User: The target is human bone morphogenetic protein 10.

Target sequence: NAKGNYCKRTPLYIDFKEIGWDSWIIAPPGYEAYECRGVCNYPLAEHLTPTKHAIIQALVHLKNSQKASKACCVPTKLEPISILYLDKGVVTYKFKYEGMAVSECGCR

Starting minibinder: SKELIRMTAENFLKVKFREHSERVGDPDALQIRDIFLDKDGDEVIKIGVAPSADIRALIAIFSELEKYVKYLKKQPDGELEEILEASKPPAN

Predicted starting complex, target first:
Amino acid sequence: NAKGNYCKRTPLYIDFKEIGWDSWIIAPPGYEAYECRGVCNYPLAEHLTPTKHAIIQALVHLKNSQKASKACCVPTKLEPISILYLDKGVVTYKFKYEGMAVSECGCR
Amino acid sequence: SKELIRMTAENFLKVKFREHSERVGDPDALQIRDIFLDKDGDEVIKIGVAPSADIRALIAIFSELEKYVKYLKKQPDGELEEILEASKPPAN
Repeated sequence: NAKGNYCKRTPLYIDFKEIGWDSWIIAPPGYEAYECRGVCNYPLAEHLTPTKHAIIQALVHLKNSQKASKACCVPTKLEPISILYLDKGVVTYKFKYEGMAVSECGCR
Repeated sequence: SKELIRMTAENFLKVKFREHSERVGDPDALQIRDIFLDKDGDEVIKIGVAPSADIRALIAIFSELEKYVKYLKKQPDGELEEILEASKPPAN
């Protein structure tokens, strides 16, 4: 249903101390990772860039929820961050630590 | 370009590590041990940190480097070439 809590990117600040990763991440202390939240109900909105498979799966679910789950609200594009961290005890700087932040969400 | 930014960032670190070494009286306090590309083609810098080094200073240098890299990414290659040349640490 188009007016539900449909799939979207929402803020999610990560504090490395809270998740215990400050044991190996020296800097930054945290960052905005975002998350994908919401549902992928048929019909899937165009801005969610659904695949043909996701559209079919969503339709099957609509007709018989026992035959298929809904398509998933997931990151479709990710961005890196720069980090200063311990790699096997060695202080290491990496310009592009990939896969850390969501830039786009979609239905897959 | 990515290469010009990387080389400029390396020079920035060399200068900052030298400044820190002078402040703490240990020429080896912060050292660039290695710069290489990982399996994904991304730059990695291994840093030697002596007991004399101040970890708070290293964190501050990292923060300054992040701001600097963001600035460098906004510059066209012609500007980056000039910035790179100016960024070279002085000969000892």

Every structure and outcome here reflects how a prediction model sees the interface, and none is a laboratory measurement.

How does the binder fare in the first round, with D42->Q, I45->L and I47->E?

Expert: It underperforms the start in silico. Binder positions 45 and 47 lose their backbone hydrogen bonds to target Y93 and V91, salt bridges to target D87, K94 and K96 disappear, and the binder shifts. A charge beside the nonpolar target V91 may upset the strand pairing, though no replacement can be blamed alone.

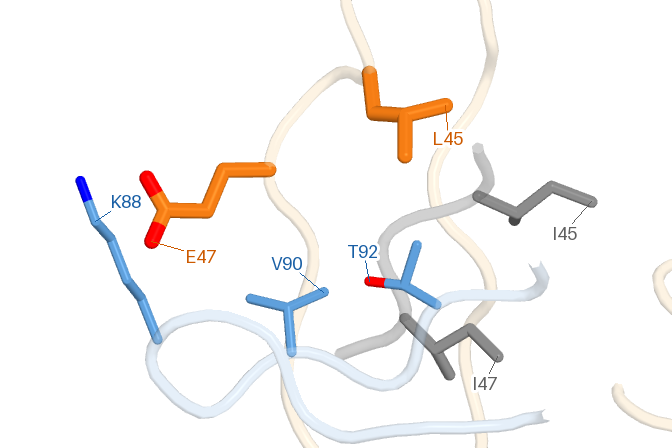
Binder I47->E and I45->L near target K88, V90 and T92, with the old binder overlaid on the new pose, old side chains gray, new ones orange and target residues blue. Dashes in these pictures mark polar contacts in a single prediction; some don't hold up in repeat predictions, and the text doesn't count them.

User: What about I45->V alone?

Expert: It ties with the start. Like isoleucine, valine rests against target Y93 and hydrogen-bonds to its backbone. Both are branched residues that suit a strand, which probably explains the tolerance.

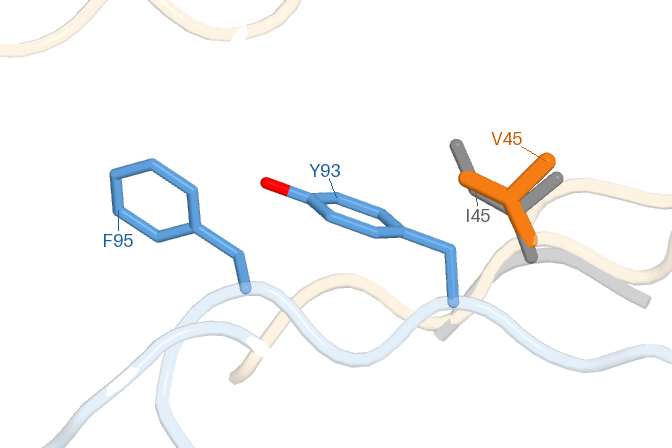
Binder I45->V beside target Y93 and F95.

User: And E66->A, in the binder's second helix?

Expert: The result is essentially unchanged. Glutamate only grazes target S82, and alanine only brushes target S82 and Y93, so there seems little to lose.

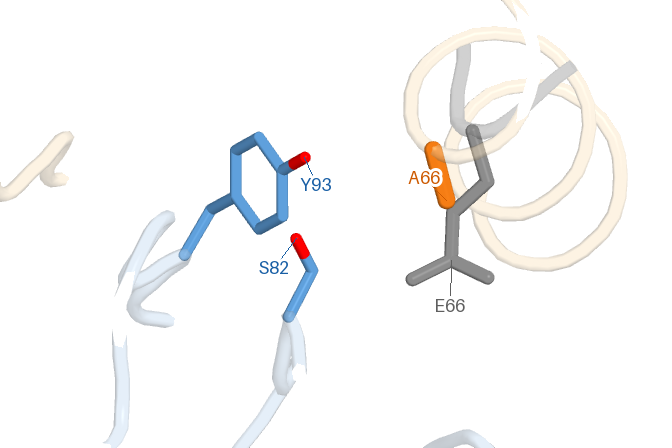
Binder E66->A with target S82 and Y93.

User: What comes of R33->V, L58->F and F62->W?

Expert: This variant underperforms by a wide margin in silico. Binder F58 adds target V91 to its contact with target L84, while binder I47 loses its side-chain contact with that valine. Binder W62 gives up target S82 and I83, and position 33 stays off the interface. The larger rings may crowd this patch, but their effects are not separated.

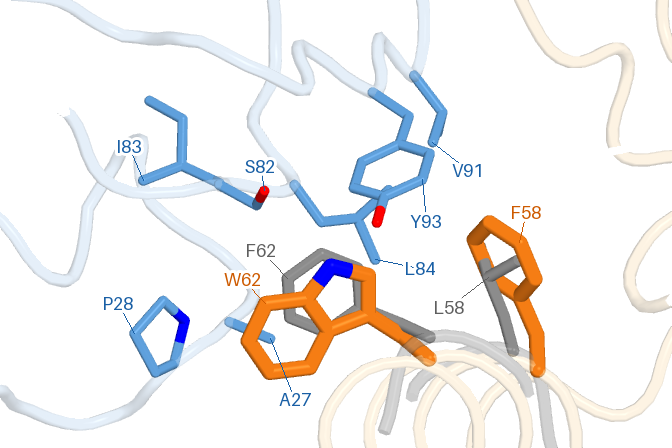
Binder F62->W and L58->F among target A27, P28, L84, V91 and Y93.

User: How do I45->Y, F62->I and E66->S do together?

Expert: They come out level with the start. Binder Y45 preserves the pairing with target Y93, while I62 retains only target L84 and Y93 from phenylalanine's broad patch. Binder S66 gains a hydrogen bond to target S82, and binder K70 and K73 reach target F95, without net benefit.

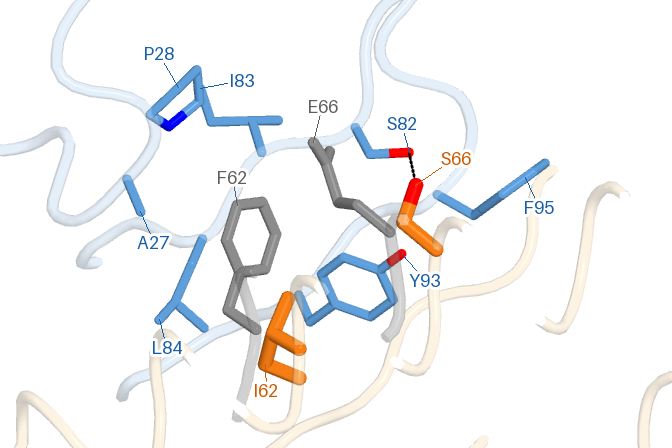
Binder F62->I and E66->S near target S82, L84 and Y93.

User: What does F62->A do by itself?

Expert: It makes little difference. Phenylalanine touches target A27, P28, S82, I83, L84 and Y93, whereas alanine reaches only L84. The ring appears dispensable, so a broad footprint need not mean a large contribution.

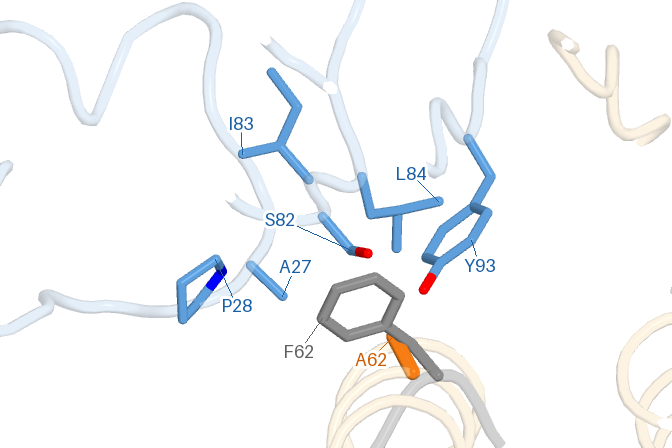
Binder F62->A facing target A27, P28, S82, I83, L84 and Y93.

User: And I45->V combined with F62->A?

Expert: The pair underperforms in silico, although each is neutral alone. Binder V45 keeps its backbone bond to target Y93 but loses the side-chain contact, and binder A62 touches just target L84 and Y93. Both original residues lean on that tyrosine, so shrinking them together may leave too little nonpolar bulk in this region.

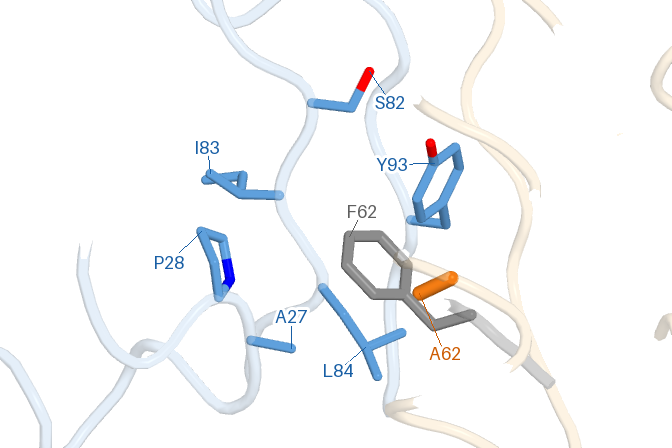
Binder F62->A with target residues including L84 and Y93.

User: What happens with F62->I alone?

Expert: It performs much like the start. Isoleucine keeps only target Y93 from the old patch. Binder E66 gains a hydrogen bond to that tyrosine as binder L65 loses touch with it. Again, a smaller nonpolar residue seems sufficient.

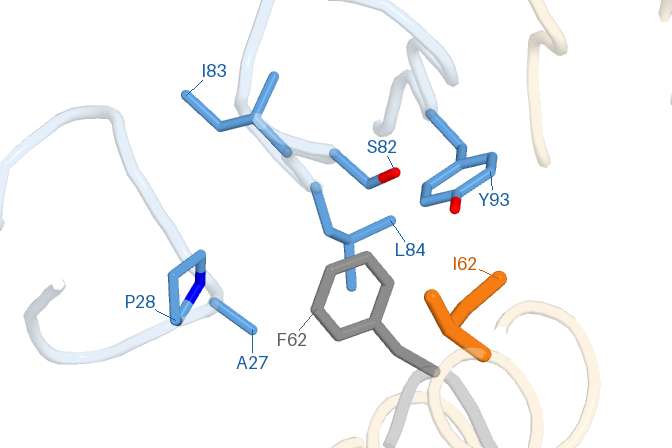
Binder F62->I near target A27, P28, L84 and Y93.

User: Suppose the round combines I45->V, F62->A and V69->I?

Expert: That is on a par with the start. Binder I69 touches target F95, as valine does, while binder V45 now meets F95 too and A62 meets target Y93. Since the other two replacements fall behind without V69->I, its extra bulk appears to compensate for them.

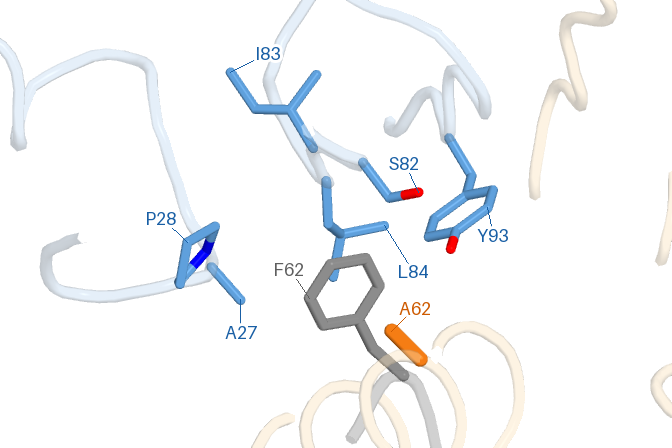
Binder F62->A alongside target S82, L84 and Y93.

User: How about D38->W, D42->Q and F62->D?

Expert: In silico, it underperforms badly. The replacements remove the acids that pair with target K94 and K96, and put a charge where phenylalanine meets a largely nonpolar patch. Either could hurt, but the binder cannot be placed reliably, so its new contacts are unknown.

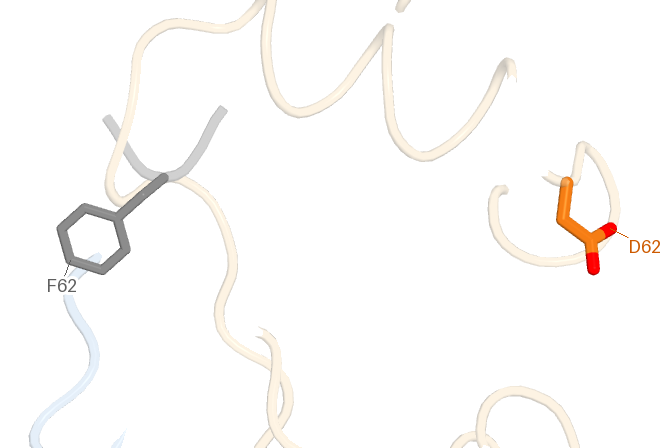
Binder F62->D, with the old binder superimposed on the new pose.

User: What follows from R6->W, I59->L and L65->W?

Expert: There is no appreciable change, and the start remains the best design so far. Binder position 59 trades target I26 for A27 and L84, and binder W65 extends from target Y93 to F95. Binder F62 loses target L84, and position 6 makes no lasting contact either way. The nonpolar contacts seem mostly redistributed.

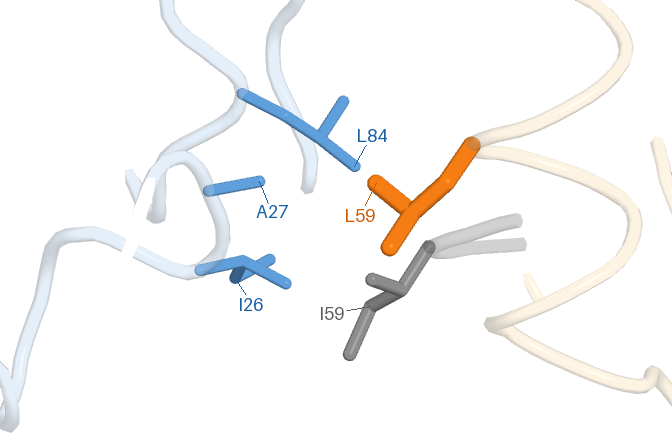
Binder I59->L beside target I26, A27 and L84.

User: And E43->V?

Expert: It slightly outperforms the start in silico and becomes the best design so far. Where glutamate simply lies against target F95, valine forms a backbone hydrogen bond with it, extending the strand pairing. Valine's preference for strands may be the reason. Binder K73 also reaches target F95, though binder D38 loses its salt bridge to target K94.

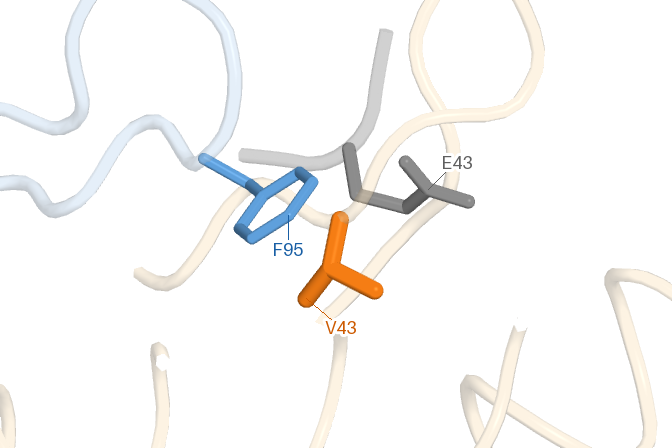
Binder E43->V next to target F95.

User: With V43 carried forward, what does V44->W do?

Expert: It heavily underperforms the best design so far in silico. Valine touches target K94, and tryptophan adds target T92. Among other shifts, binder K46 stops resting on that threonine and binder I59 loses target I26. The large ring may disturb its neighbors, though the contacts hardly explain so large a drop.

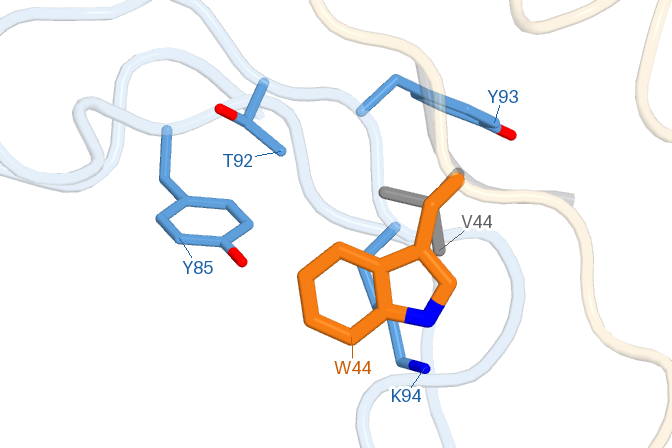
Binder V44->W among target Y85, T92, Y93 and K94.

User: What about D42->N with K73->E?

Expert: The outcome is a draw. Binder E73 stays against target F95 and turns a like-charge encounter with target K96 into a salt bridge. Binder N42 still touches that lysine but lacks aspartate's salt bridge, so gain and loss may cancel.

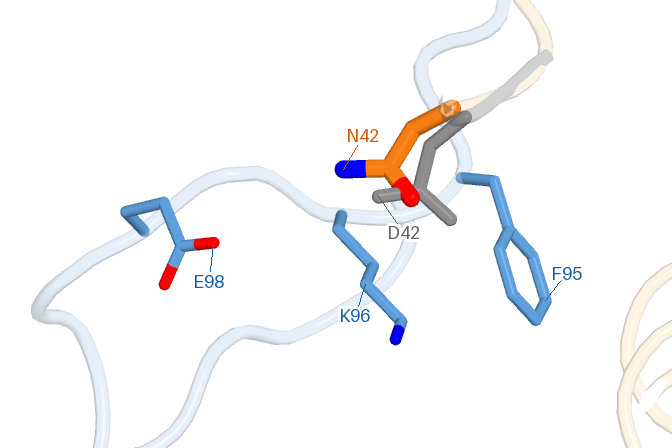
Binder D42->N near target F95, K96 and E98.

User: How does a round of D40->N, F62->A and K73->E turn out?

Expert: It outperforms the best design so far in silico, and all three replacements are kept. Binder E73 pairs with target K96, this time with binder D42's salt bridge intact, and N40 removes a negative charge near target E98. Binder A62 keeps target Y93 but drops L84. Better charge matching is a plausible cause, although no replacement is isolated here.

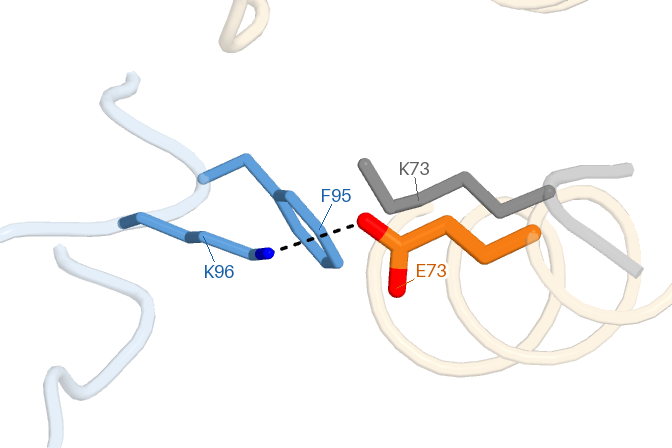
Binder K73->E with target F95 and K96.

User: From there, what about D42->N, I47->F and G78->E?

Expert: The combination underperforms in silico. Binder F47 preserves the pairing with target V91 and adds target L84 and Y93, but binder N42 forfeits the salt bridge to target K96, and binder I55 leaves target I26. Binder position 78 stays out of contact. Crowding or the lost charge pair could be responsible.

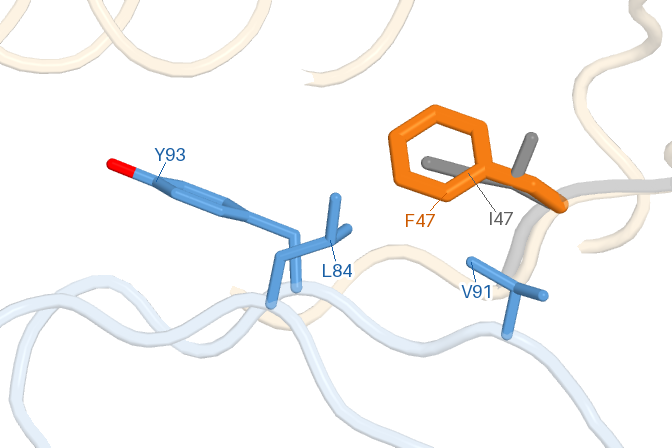
Binder I47->F against target L84, V91 and Y93.

User: And V69->L with K70->L?

Expert: This pair outperforms the best design so far in silico and is carried forward. Both positions still touch target F95, and binder L69 now reaches target Y93 too. Leucines probably cover these aromatic rings better than a short valine and a charged lysine. The gain comes even though binder D42 loses its salt bridge to target K96.

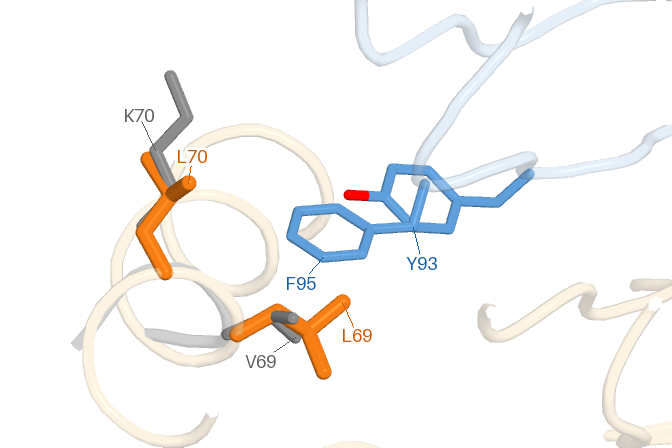
Binder V69->L and K70->L beside target Y93 and F95.

User: What is the effect of I55->S?

Expert: The design holds steady. Isoleucine touches target I26, while the small, polar serine finds no lasting partner, suggesting that this contact matters little.

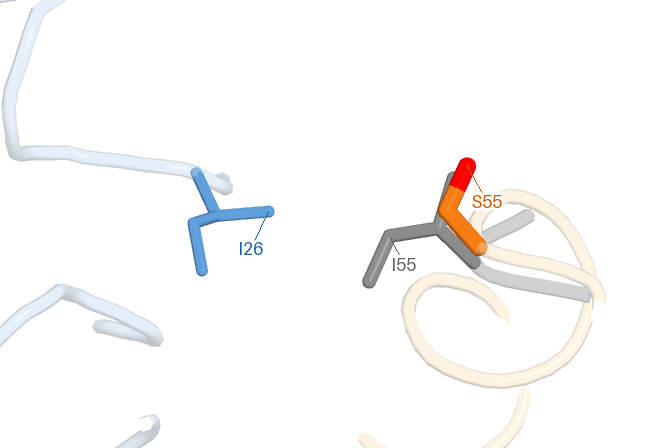
Binder I55->S near target I26.

User: And R6->K with D42->N?

Expert: It roughly matches the best design so far, so neither is kept. Binder position 6 remains off the interface. Binder N42 still touches target K96 and removes a like charge near target E98. With aspartate's salt bridge already gone, there is presumably little to sacrifice.

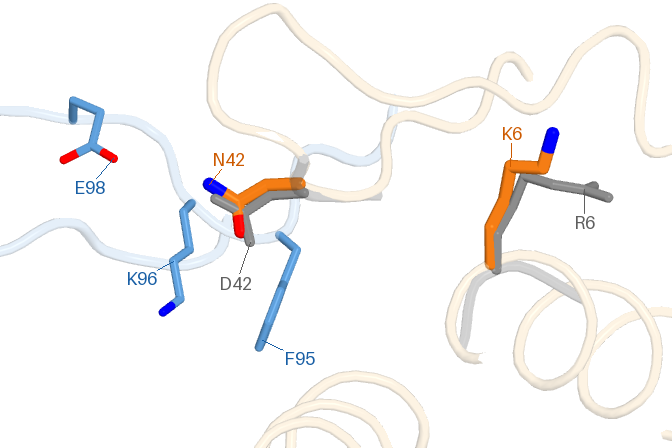
Binder D42->N and R6->K, with target F95, K96 and E98.

User: Which design ranks highest overall?

Expert: The one carrying D40->N, E43->V, F62->A, V69->L, K70->L and K73->E. It far outperforms the start in silico, and its interface is predicted with confidence.

Its sequence: SKELIRMTAENFLKVKFREHSERVGDPDALQIRDIFLDKNGDVVIKIGVAPSADIRALIAIASELEKYLLYLEKQPDGELEEILEASKPPAN

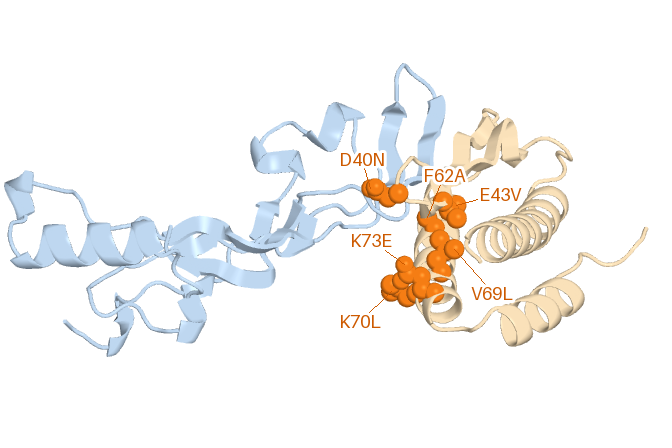
The whole final complex, with the target pale blue, the binder pale orange and side chains that differ from the start as orange spheres.

User: What does this target want from a binder?

Expert: The predictions favor a strand of branched nonpolar residues, with binder V43, I45 and I47 bonding to the backbone of target F95, Y93 and V91. Between them, a compact binder V44 meets target K94, and binder K46 engages target D87 and T92.

On the binder's second helix, they favor leucines at 65, 69 and 70 over target Y93 and F95, with binder L58 against target L84 and binder I59 against target I26 and A27. Binder position 62 can be small and nonpolar, while 55 and 66 tolerate trimming. The preferred charge pattern puts an acid at binder 73 near target K96 and a neutral residue at binder 40 near target E98.

The clearest thing to avoid in the binder is tryptophan at 44, followed by shrinking 45 and 62 together without added bulk nearby. Acids at 47 or 62, and larger rings at 47, 58 or 62, also look unfavorable, though that evidence comes only from combined replacements.